The target is an acyl-CoA dehydrogenase-like protein from Sphingomonadaceae, or possibly one domain of it. Its binding site is a largely helical surface where aromatic and aliphatic side chains mix with charged ones.

Target sequence: MMPDRYGHAAIGMARSFVSGYLEAAGRADLSHMVRAGEGDDFPEVRAAVEMLSVQADVLRRYEEALGQYADPGFWDEATPGGALALHDSGQMARNVLGGRPPFFHRD

The starting binder, a helical miniprotein of 92 residues: DDRDDPEGELREIAVLALEQLDQLLPRAEDYDLDSDYAIAIASNFYETVKKMLEAFIEKTENPELAEAAREAIRALEEPFKAFIDEFRRRNR

Predicted structure:
Amino acid sequence: MMPDRYGHAAIGMARSFVSGYLEAAGRADLSHMVRAGEGDDFPEVRAAVEMLSVQADVLRRYEEALGQYADPGFWDEATPGGALALHDSGQMARNVLGGRPPFFHRD
Amino acid sequence: DDRDDPEGELREIAVLALEQLDQLLPRAEDYDLDSDYAIAIASNFYETVKKMLEAFIEKTENPELAEAAREAIRALEEPFKAFIDEFRRRNR
């Protein structure tokens, strides 16, 4: 089954990620449980769901903006929706960065 | 000004992606996650962003935008490697 939206994709991404990790670690029994949704209360799965949910929302915005940028008509019309989607993400990040460098506190 | 700089908009994705990775370390520590697990999560995000940019490069008919997307991929690569190396160094 392929998720159509990143909101539903977030838990699907987390289950797929954790099950793959468990399978590589030789725990196919636990991998099958997680894939079936029977491991959602494992601390490792809950942590992955939280982190991947934030990432899924960001990735959805990137994918949406990139889809619009690939459309030649977007640049002819200067469609506000596509630019606003990326700018909203970038504006929030730039506001946070006003007091911090993007990658570190090196100073 | 940002509306007049489409190449800049594409390069911004790399900056935003690196900011997301920078926020991952304190969250991994808050959940007491195994370092290999946290690295796998960061690598999954990095690979997904890279694949989205690669798909854009294949779709776009604008060579200047394709080059800006390639620059964004290159801008991600070295800082991501440094991030992973630093993470492993801290968590020996």

All structures and effects on binding described here come from computation rather than experiment. Each design adds substitutions to the template, meaning the best binder so far, and because they arrive together, their individual effects can only be inferred.

## Design 1

In the Glu9Ser, Glu19Asn and Arg27Phe variant, predicted binding is about as strong as in the template, which stays unchanged. Binder Phe27 gives up arginine's salt bridge to target Glu50 but lies against Glu50 and Met51, perhaps compensating. Binder Ser9 loses a hydrogen bond to target His87, and position 19 had little contact to lose.

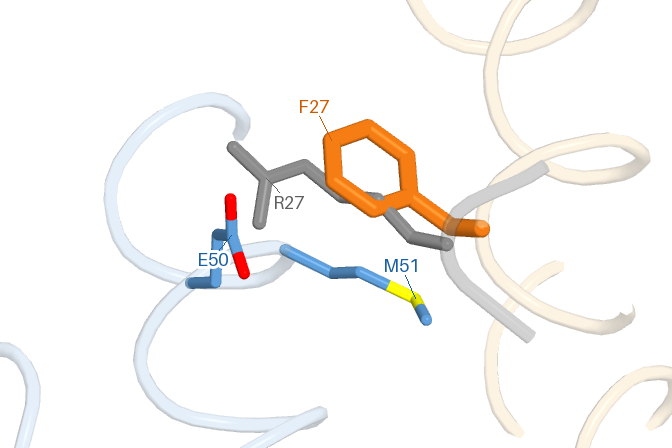
Arg27Phe beside target Glu50 and Met51, with the old binder overlaid on the new pose, the old side chain gray, the new one orange and target residues blue. These views use one predicted model apiece and draw its polar contacts as dashes; a bond that most other predictions lack is treated as absent in the text.

## Design 2

With Arg3Tyr, Ile41Phe and Leu65Tyr, computed affinity stays about level, and the template is kept. Binder Phe41 retains target Phe17 and Met51 and also reaches Ala48, Leu52 and Gln55, while binder Tyr65 trades target Trp75 for Tyr69. There appears to be room for these rings, though the wider contact brings no net gain.

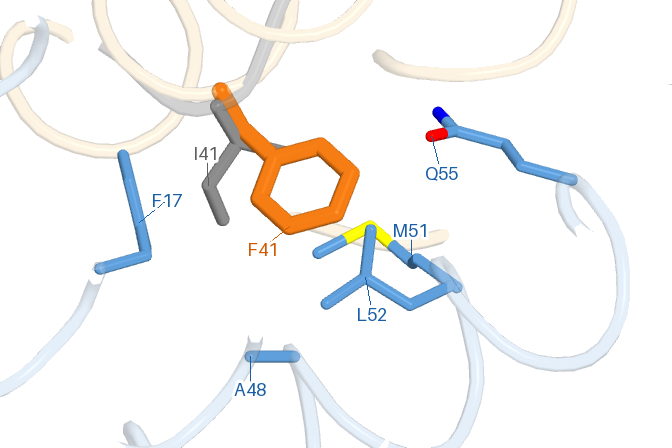
Ile41Phe among target Phe17, Ala48, Met51, Leu52 and Gln55, with the old binder overlaid on the new pose.

## Design 3

When Leu18Thr, Asp22Phe and Phe56Ile are introduced, the predicted complex is far weaker. The variant cannot be placed reliably, so only the old contacts offer clues. Binder Phe56 spans target Leu66, Tyr69 and Ala70, a patch that the smaller isoleucine may cover poorly. The other substitutions, both near target Phe103, could also contribute.

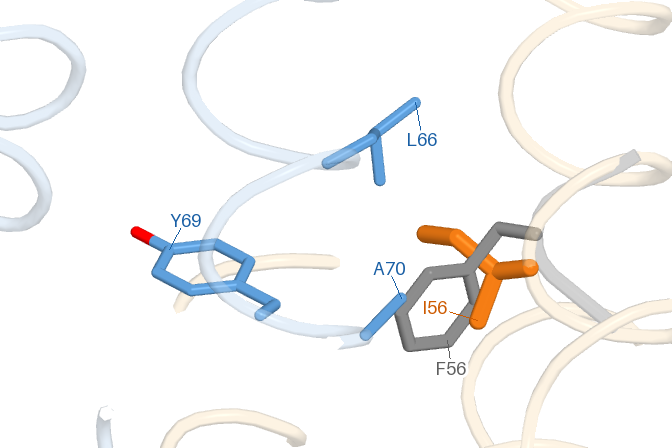
Phe56Ile near target Leu66, Tyr69 and Ala70, with the variant overlaid on the template's pose.

## Design 4

For Ala40Asp, Lys59Ala and Leu65Ile, predicted binding goes down sharply, and no dependable pose emerges. In the template, these binder positions touch target Phe17, Ala70 and Trp75, respectively. Pressing a charged aspartate against an aromatic ring is a plausible cost, and isoleucine's branch near the backbone may fit less well than leucine's shape.

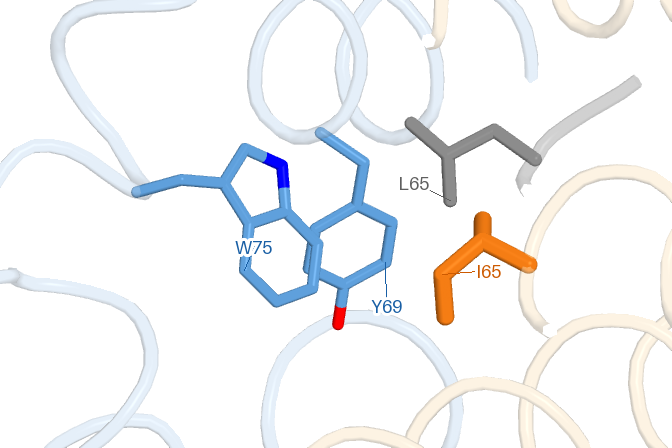
Leu65Ile beside target Tyr69 and Trp75.

## Design 5

In the Asp4Glu, Ile41Leu and Asn62Ile variant, the modelled association is stronger than in the template. Binder loop positions that had no steady partner now join the interface, Glu4 against target Arg94 and Ile62 against target Trp75. Binder Leu41 keeps target Phe17 and exchanges Met51 for Leu52. Covering the tryptophan with a hydrophobic side chain may help, as may the leucine's fit. This design becomes the template.

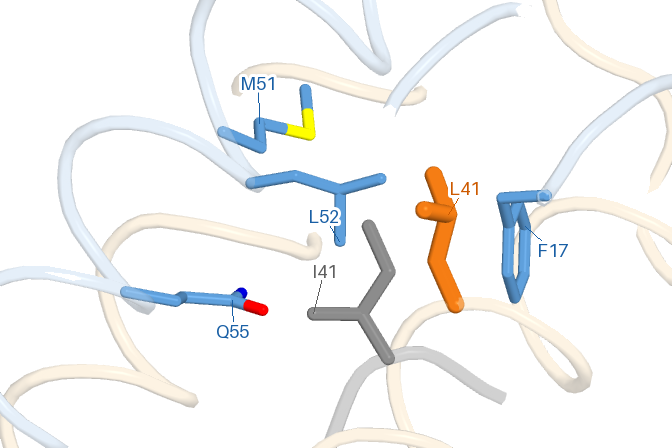
Ile41Leu among target Phe17, Met51, Leu52 and Gln55.

## Design 6

The expected affinity of the Asp34Glu, Ala40Ile and Leu65Ile variant sinks far below the template's, and its placement is uncertain. Binder Ala40 rests on target Tyr21, which binder Asp34 only grazes, so a bulky isoleucine may crowd that ring. However, Leu65Ile is shared with design 4 and remains another suspect.

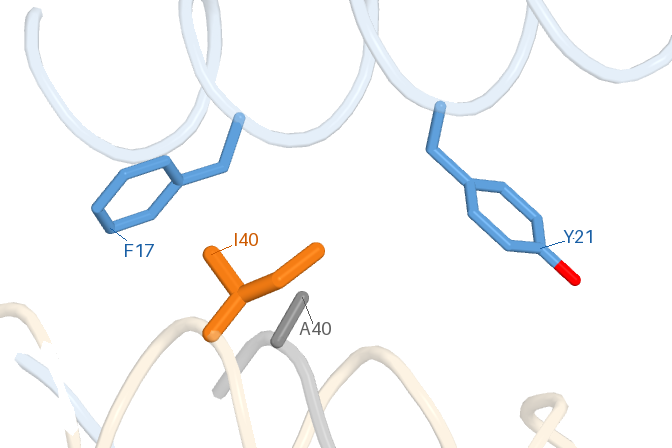
Ala40Ile beside target Phe17 and Tyr21.

## Design 7

When Thr48Arg, Lys59Thr and Glu61Asp are introduced, the complex is predicted to be about as tight, and the template stands. Binder Arg48 leans on target Leu59 as threonine did, presumably through its aliphatic stem. Binder Thr59 nearly lets go of target Ala70, and binder Asp61 leaves target Pro72, suggesting that these contacts matter little.

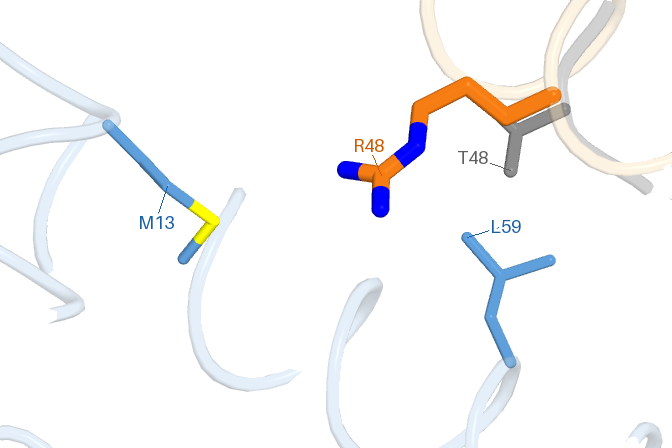
Thr48Arg with target Met13 and Leu59.

## Design 8

With Arg3Asn, Arg27Tyr and Ala40Ser, computed binding goes down. Binder Tyr27 replaces the salt bridge to target Glu50 with a hydrogen bond, binder Asn3 loses target Ser89, and binder Ser40 stays against target Tyr21. Design 1 tolerated losing the same salt bridge, so the cost may instead involve tyrosine's fit or the added polarity at position 40.

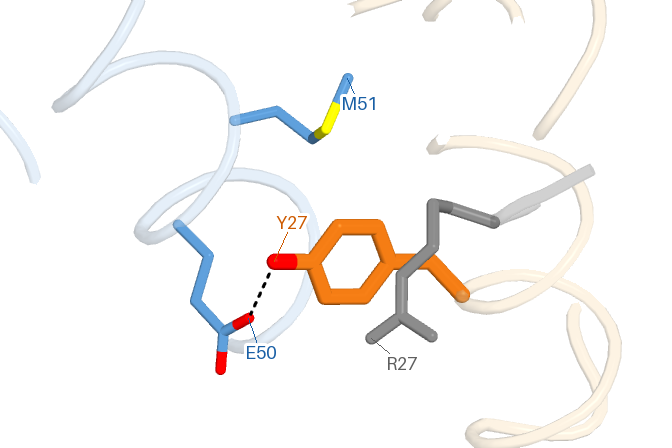
Arg27Tyr beside target Glu50 and Met51.

## Design 9

In the Leu33Ile, Leu41Tyr and Thr48Leu variant, predicted binding is much weaker than in the template. Binder Leu33 nestled against target Pro43, Glu44 and Ala47, whereas isoleucine only skims the surface. Binder Leu48 likewise hardly reaches target Leu59. Binder Tyr41 gains a hydrogen bond to target Gln55 but leaves Leu52. Since phenylalanine was tolerated at position 41, any penalty there may owe more to the hydroxyl than to the ring.

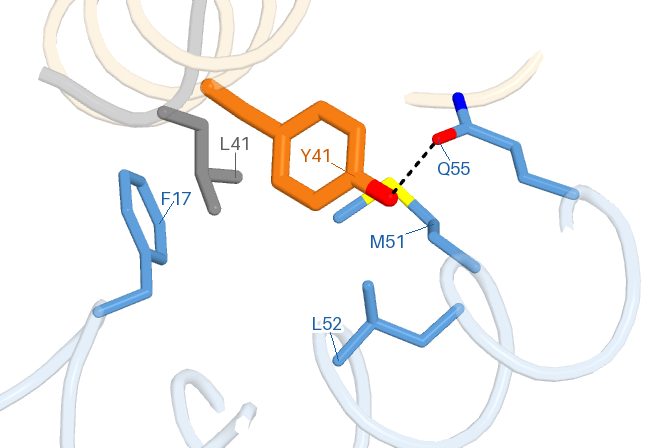
Leu41Tyr among target Phe17, Met51, Leu52 and Gln55.

## Design 10

With Asp2Lys, Leu16Glu and Tyr37Phe, predicted affinity rises above the template's. Glu16, on the binder's first helix, preserves leucine's contact with target Tyr62 and adds a salt bridge to target Arg61. Phe37, on the second helix, loses the tyrosine's hydrogen bonds but still sits among target Phe17, Val18, Tyr21 and Glu44, so the ring seems sufficient there. Binder Lys2 finds no lasting partner. The new charge pair is a plausible source of the gain, and all three substitutions enter the template.

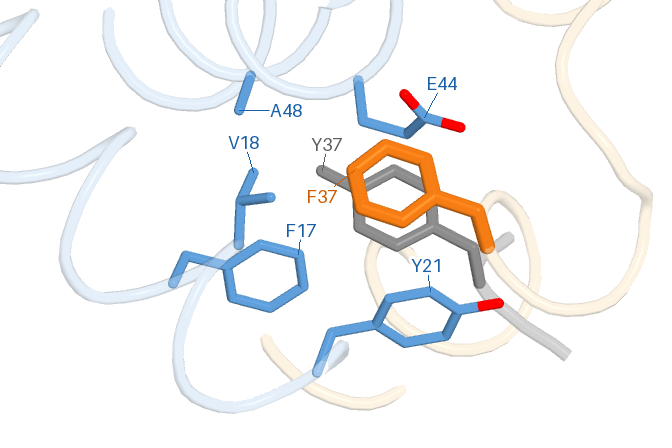
Tyr37Phe among target Phe17, Val18, Tyr21, Glu44 and Ala48.

## Design 11

When Arg3Leu, Asp5Gln and Pro6Ala are introduced, modelled binding is essentially no different, and they are not adopted. Binder Leu3 and Lys2 settle on target Trp75, binder Ala6 keeps target Tyr69 and Trp75, and binder positions 5 and 6 lose target Gly90. Extra contacts from a presumably flexible chain end seem to add little.

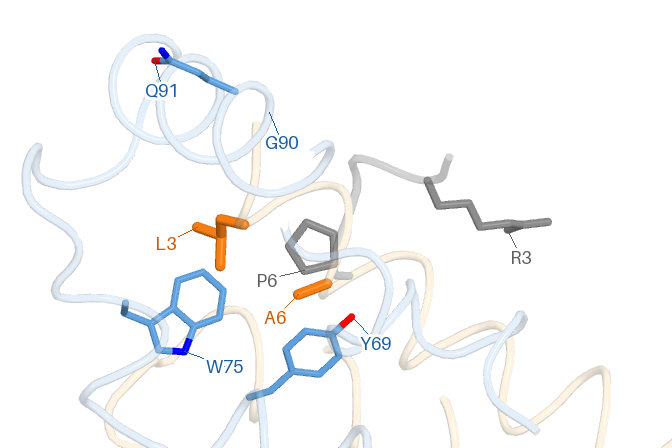
Pro6Ala and Arg3Leu near target Tyr69, Trp75, Gly90 and Gln91.

## Design 12

For Glu4Ser, Glu9Tyr and Ile62Tyr, predicted binding stays put, as does the template. Binder Tyr9 keeps target Tyr69 and adds Ala65, while binder position 4 has no stable contact before or after. Tyrosine at binder position 62 covers target Trp75 as isoleucine did, suggesting that either shape can serve.

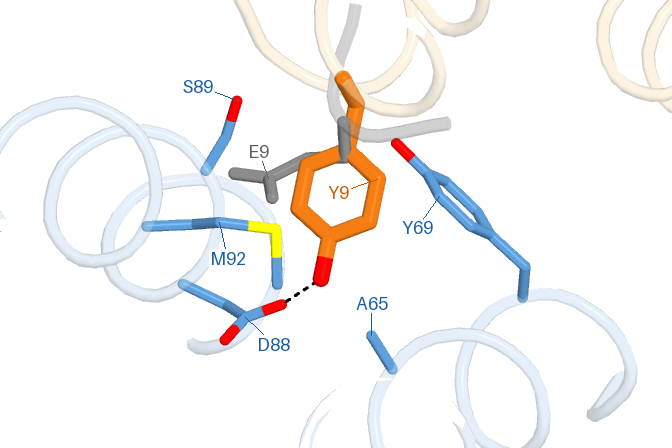
Glu9Tyr near target Ala65 and Tyr69, with the old binder overlaid on the new pose.

## Design 13

In the Glu9Asp, Ala17Asp and Lys51Gln variant, the computed association is far weaker than in the template. The binder adopts a different pose, with its Asp17 against target Val58 and without the backbone hydrogen bond that alanine made to target Tyr62. A carboxylate probably suits this rather hydrophobic spot poorly. Binder Asp9 hydrogen-bonds to target Tyr69, and binder position 51 remains off the interface.

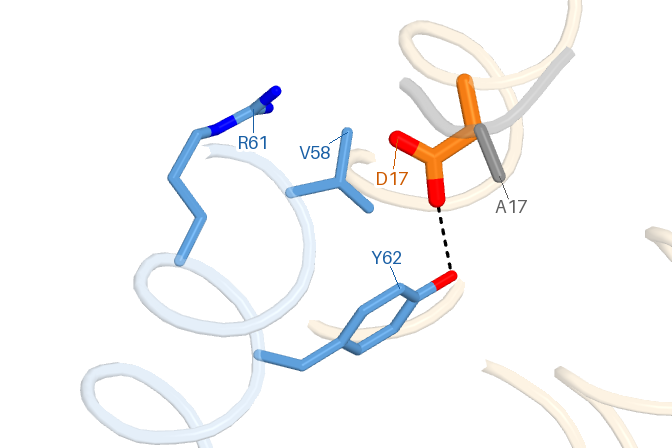
Ala17Asp near target Val58, Arg61 and Tyr62, with the old binder overlaid on the new pose.

## Design 14

The Ala40Met, Ala55Val and Leu65Trp variant's predicted affinity falls far below the template's. The contacts do not readily explain this: binder Met40 keeps target Tyr21 and adds Phe17, binder Trp65 keeps target Tyr69 and Trp75, and binder Val55 stays clear of the target. The added bulk may disturb how the helices seat.

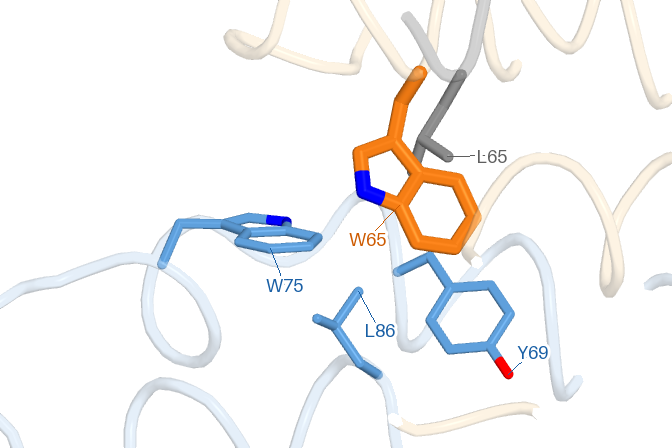
Leu65Trp beside target Tyr69, Trp75 and Leu86.

## Design 15

When Tyr31Leu, Phe45Arg and Met52Phe are introduced, the modelled complex is much weaker. Binder Tyr31 lay across target Arg46, Ala47, Glu50 and Met51, hydrogen-bonding to Glu50, whereas leucine reaches only Ala47. Binder Arg45 hydrogen-bonds to target Gln55 but abandons Leu59. Binder Phe52 adds target Tyr62 to methionine's contacts, which apparently cannot make up for the aromatic packing lost elsewhere.

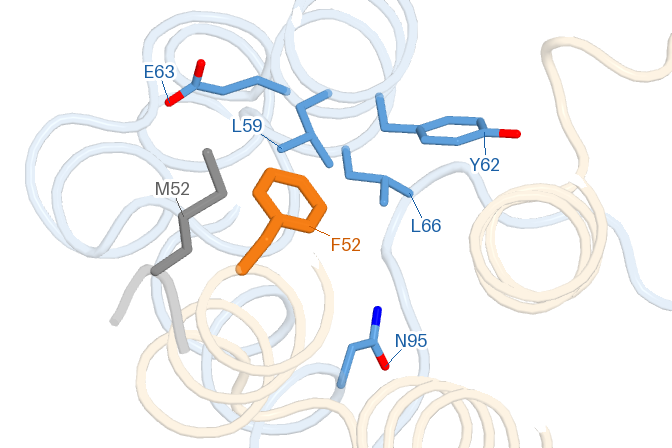
Met52Phe among target Leu59, Tyr62, Glu63 and Leu66.

## Design 16

With Glu9Tyr, Glu16Met and Leu53Gln, expected binding drops steeply. Binder Met16 cannot form the salt bridge to target Arg61 and moves to Leu97, while the binder's polar Gln53 leaves target Leu66 to hydrogen-bond with Tyr62. Binder Tyr9 shifts to target Ser89 and Gly90. Glu9Tyr was tolerated in design 12, making the other substitutions likelier causes.

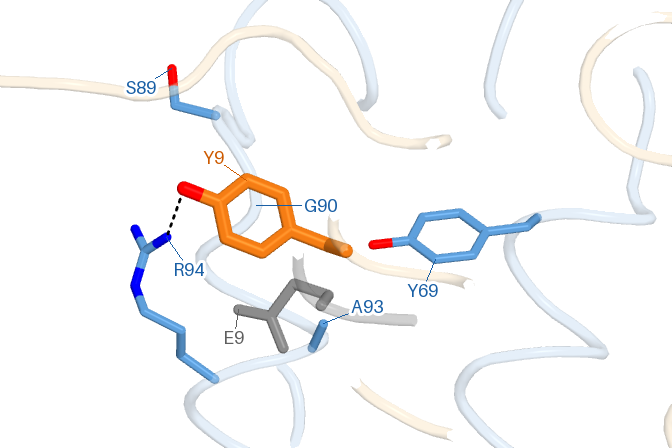
Glu9Tyr with target Tyr69, Ser89, Gly90, Ala93 and Arg94.

## Design 17

In the Glu4Ala, Asn44Ser and Phe45Val variant, the predicted hold on the target is far weaker than the template's. Binder Ala4 merely brushes target Phe74 and Ala85, and binder Ser44 retains target Phe17. Binder Val45 stays by target Gln55 but no longer reaches Leu59. Design 15 lost that contact too, which points to a need for the phenylalanine's long nonpolar reach.

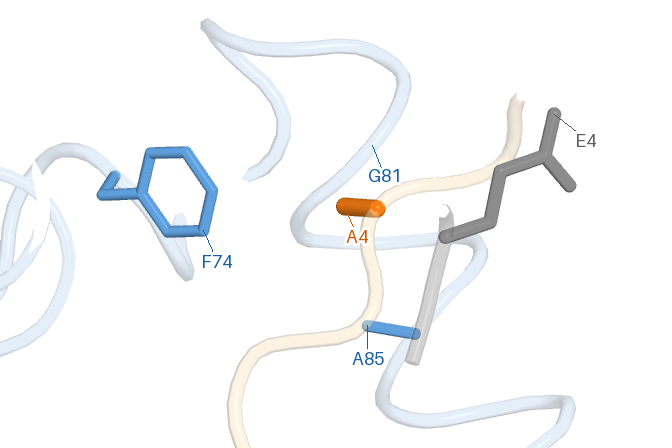
Glu4Ala near target Phe74, Gly81 and Ala85, with the old binder overlaid on the new pose.

## Design 18

With Glu16Arg, Arg27Tyr and Leu53Phe, computed affinity sinks below the template's. The salt bridges to target Arg61 and Glu50 disappear, and binder Arg16, still against target Tyr62, may be repelled by Arg61. Binder Phe53 keeps leucine's contact with target Leu66, so poorer charge pairing is a reasonable explanation.

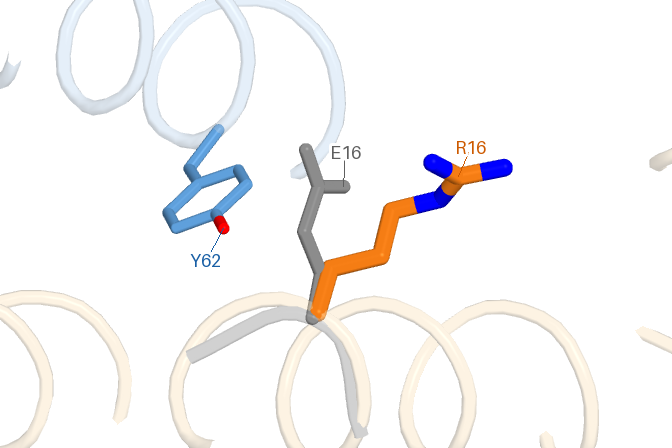
Glu16Arg beside target Tyr62, with the old binder overlaid on the new pose.

## What the predictions favor

Design 10 is the best overall, with far better predicted binding than the starting binder. It carries Asp2Lys, Asp4Glu, Leu16Glu, Tyr37Phe, Ile41Leu and Asn62Ile.

Final sequence: DKREDPEGELREIAVEALEQLDQLLPRAEDYDLDSDFAIALASNFYETVKKMLEAFIEKTEIPELAEAAREAIRALEEPFKAFIDEFRRRNR

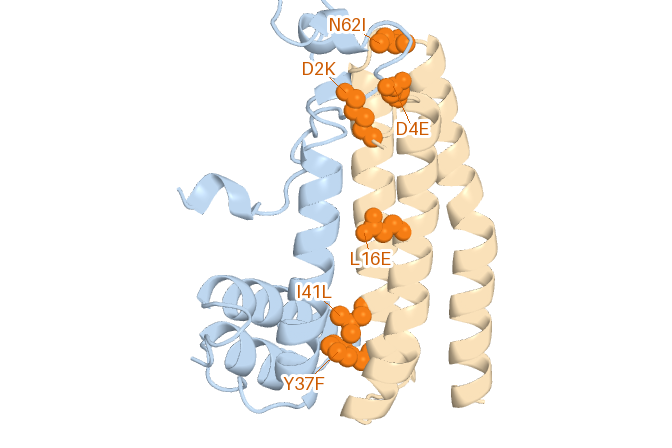
The whole final complex, with the target pale blue, the binder pale orange and side chains that differ from the start as orange spheres.

The predictions favor a hydrophobic face along the binder's second helix. Its Phe37 and Leu41 meet the surface around target Phe17, its Phe45 and Met52 cover target Leu59, and its Leu53 and Phe56 cover target Leu66. Beyond that helix, target Trp75 is served by binder Leu65 and by isoleucine or tyrosine at binder position 62.

On the first helix, they favor complementary polar groups: binder Glu16 opposite target Arg61, and binder Tyr31 and Arg27 at target Glu50, although phenylalanine was tolerated at position 27. The binder's N-terminal loop appears permissive.

With the caveat that no substitution was tested alone, the predictions argue for keeping alanine at binder positions 17 and 40. They weigh against removing the rings at binder positions 31, 45 and 56, placing isoleucine at 33 or 65 or tyrosine at 27 or 41, and trading hydrophobic packing for a new hydrogen bond.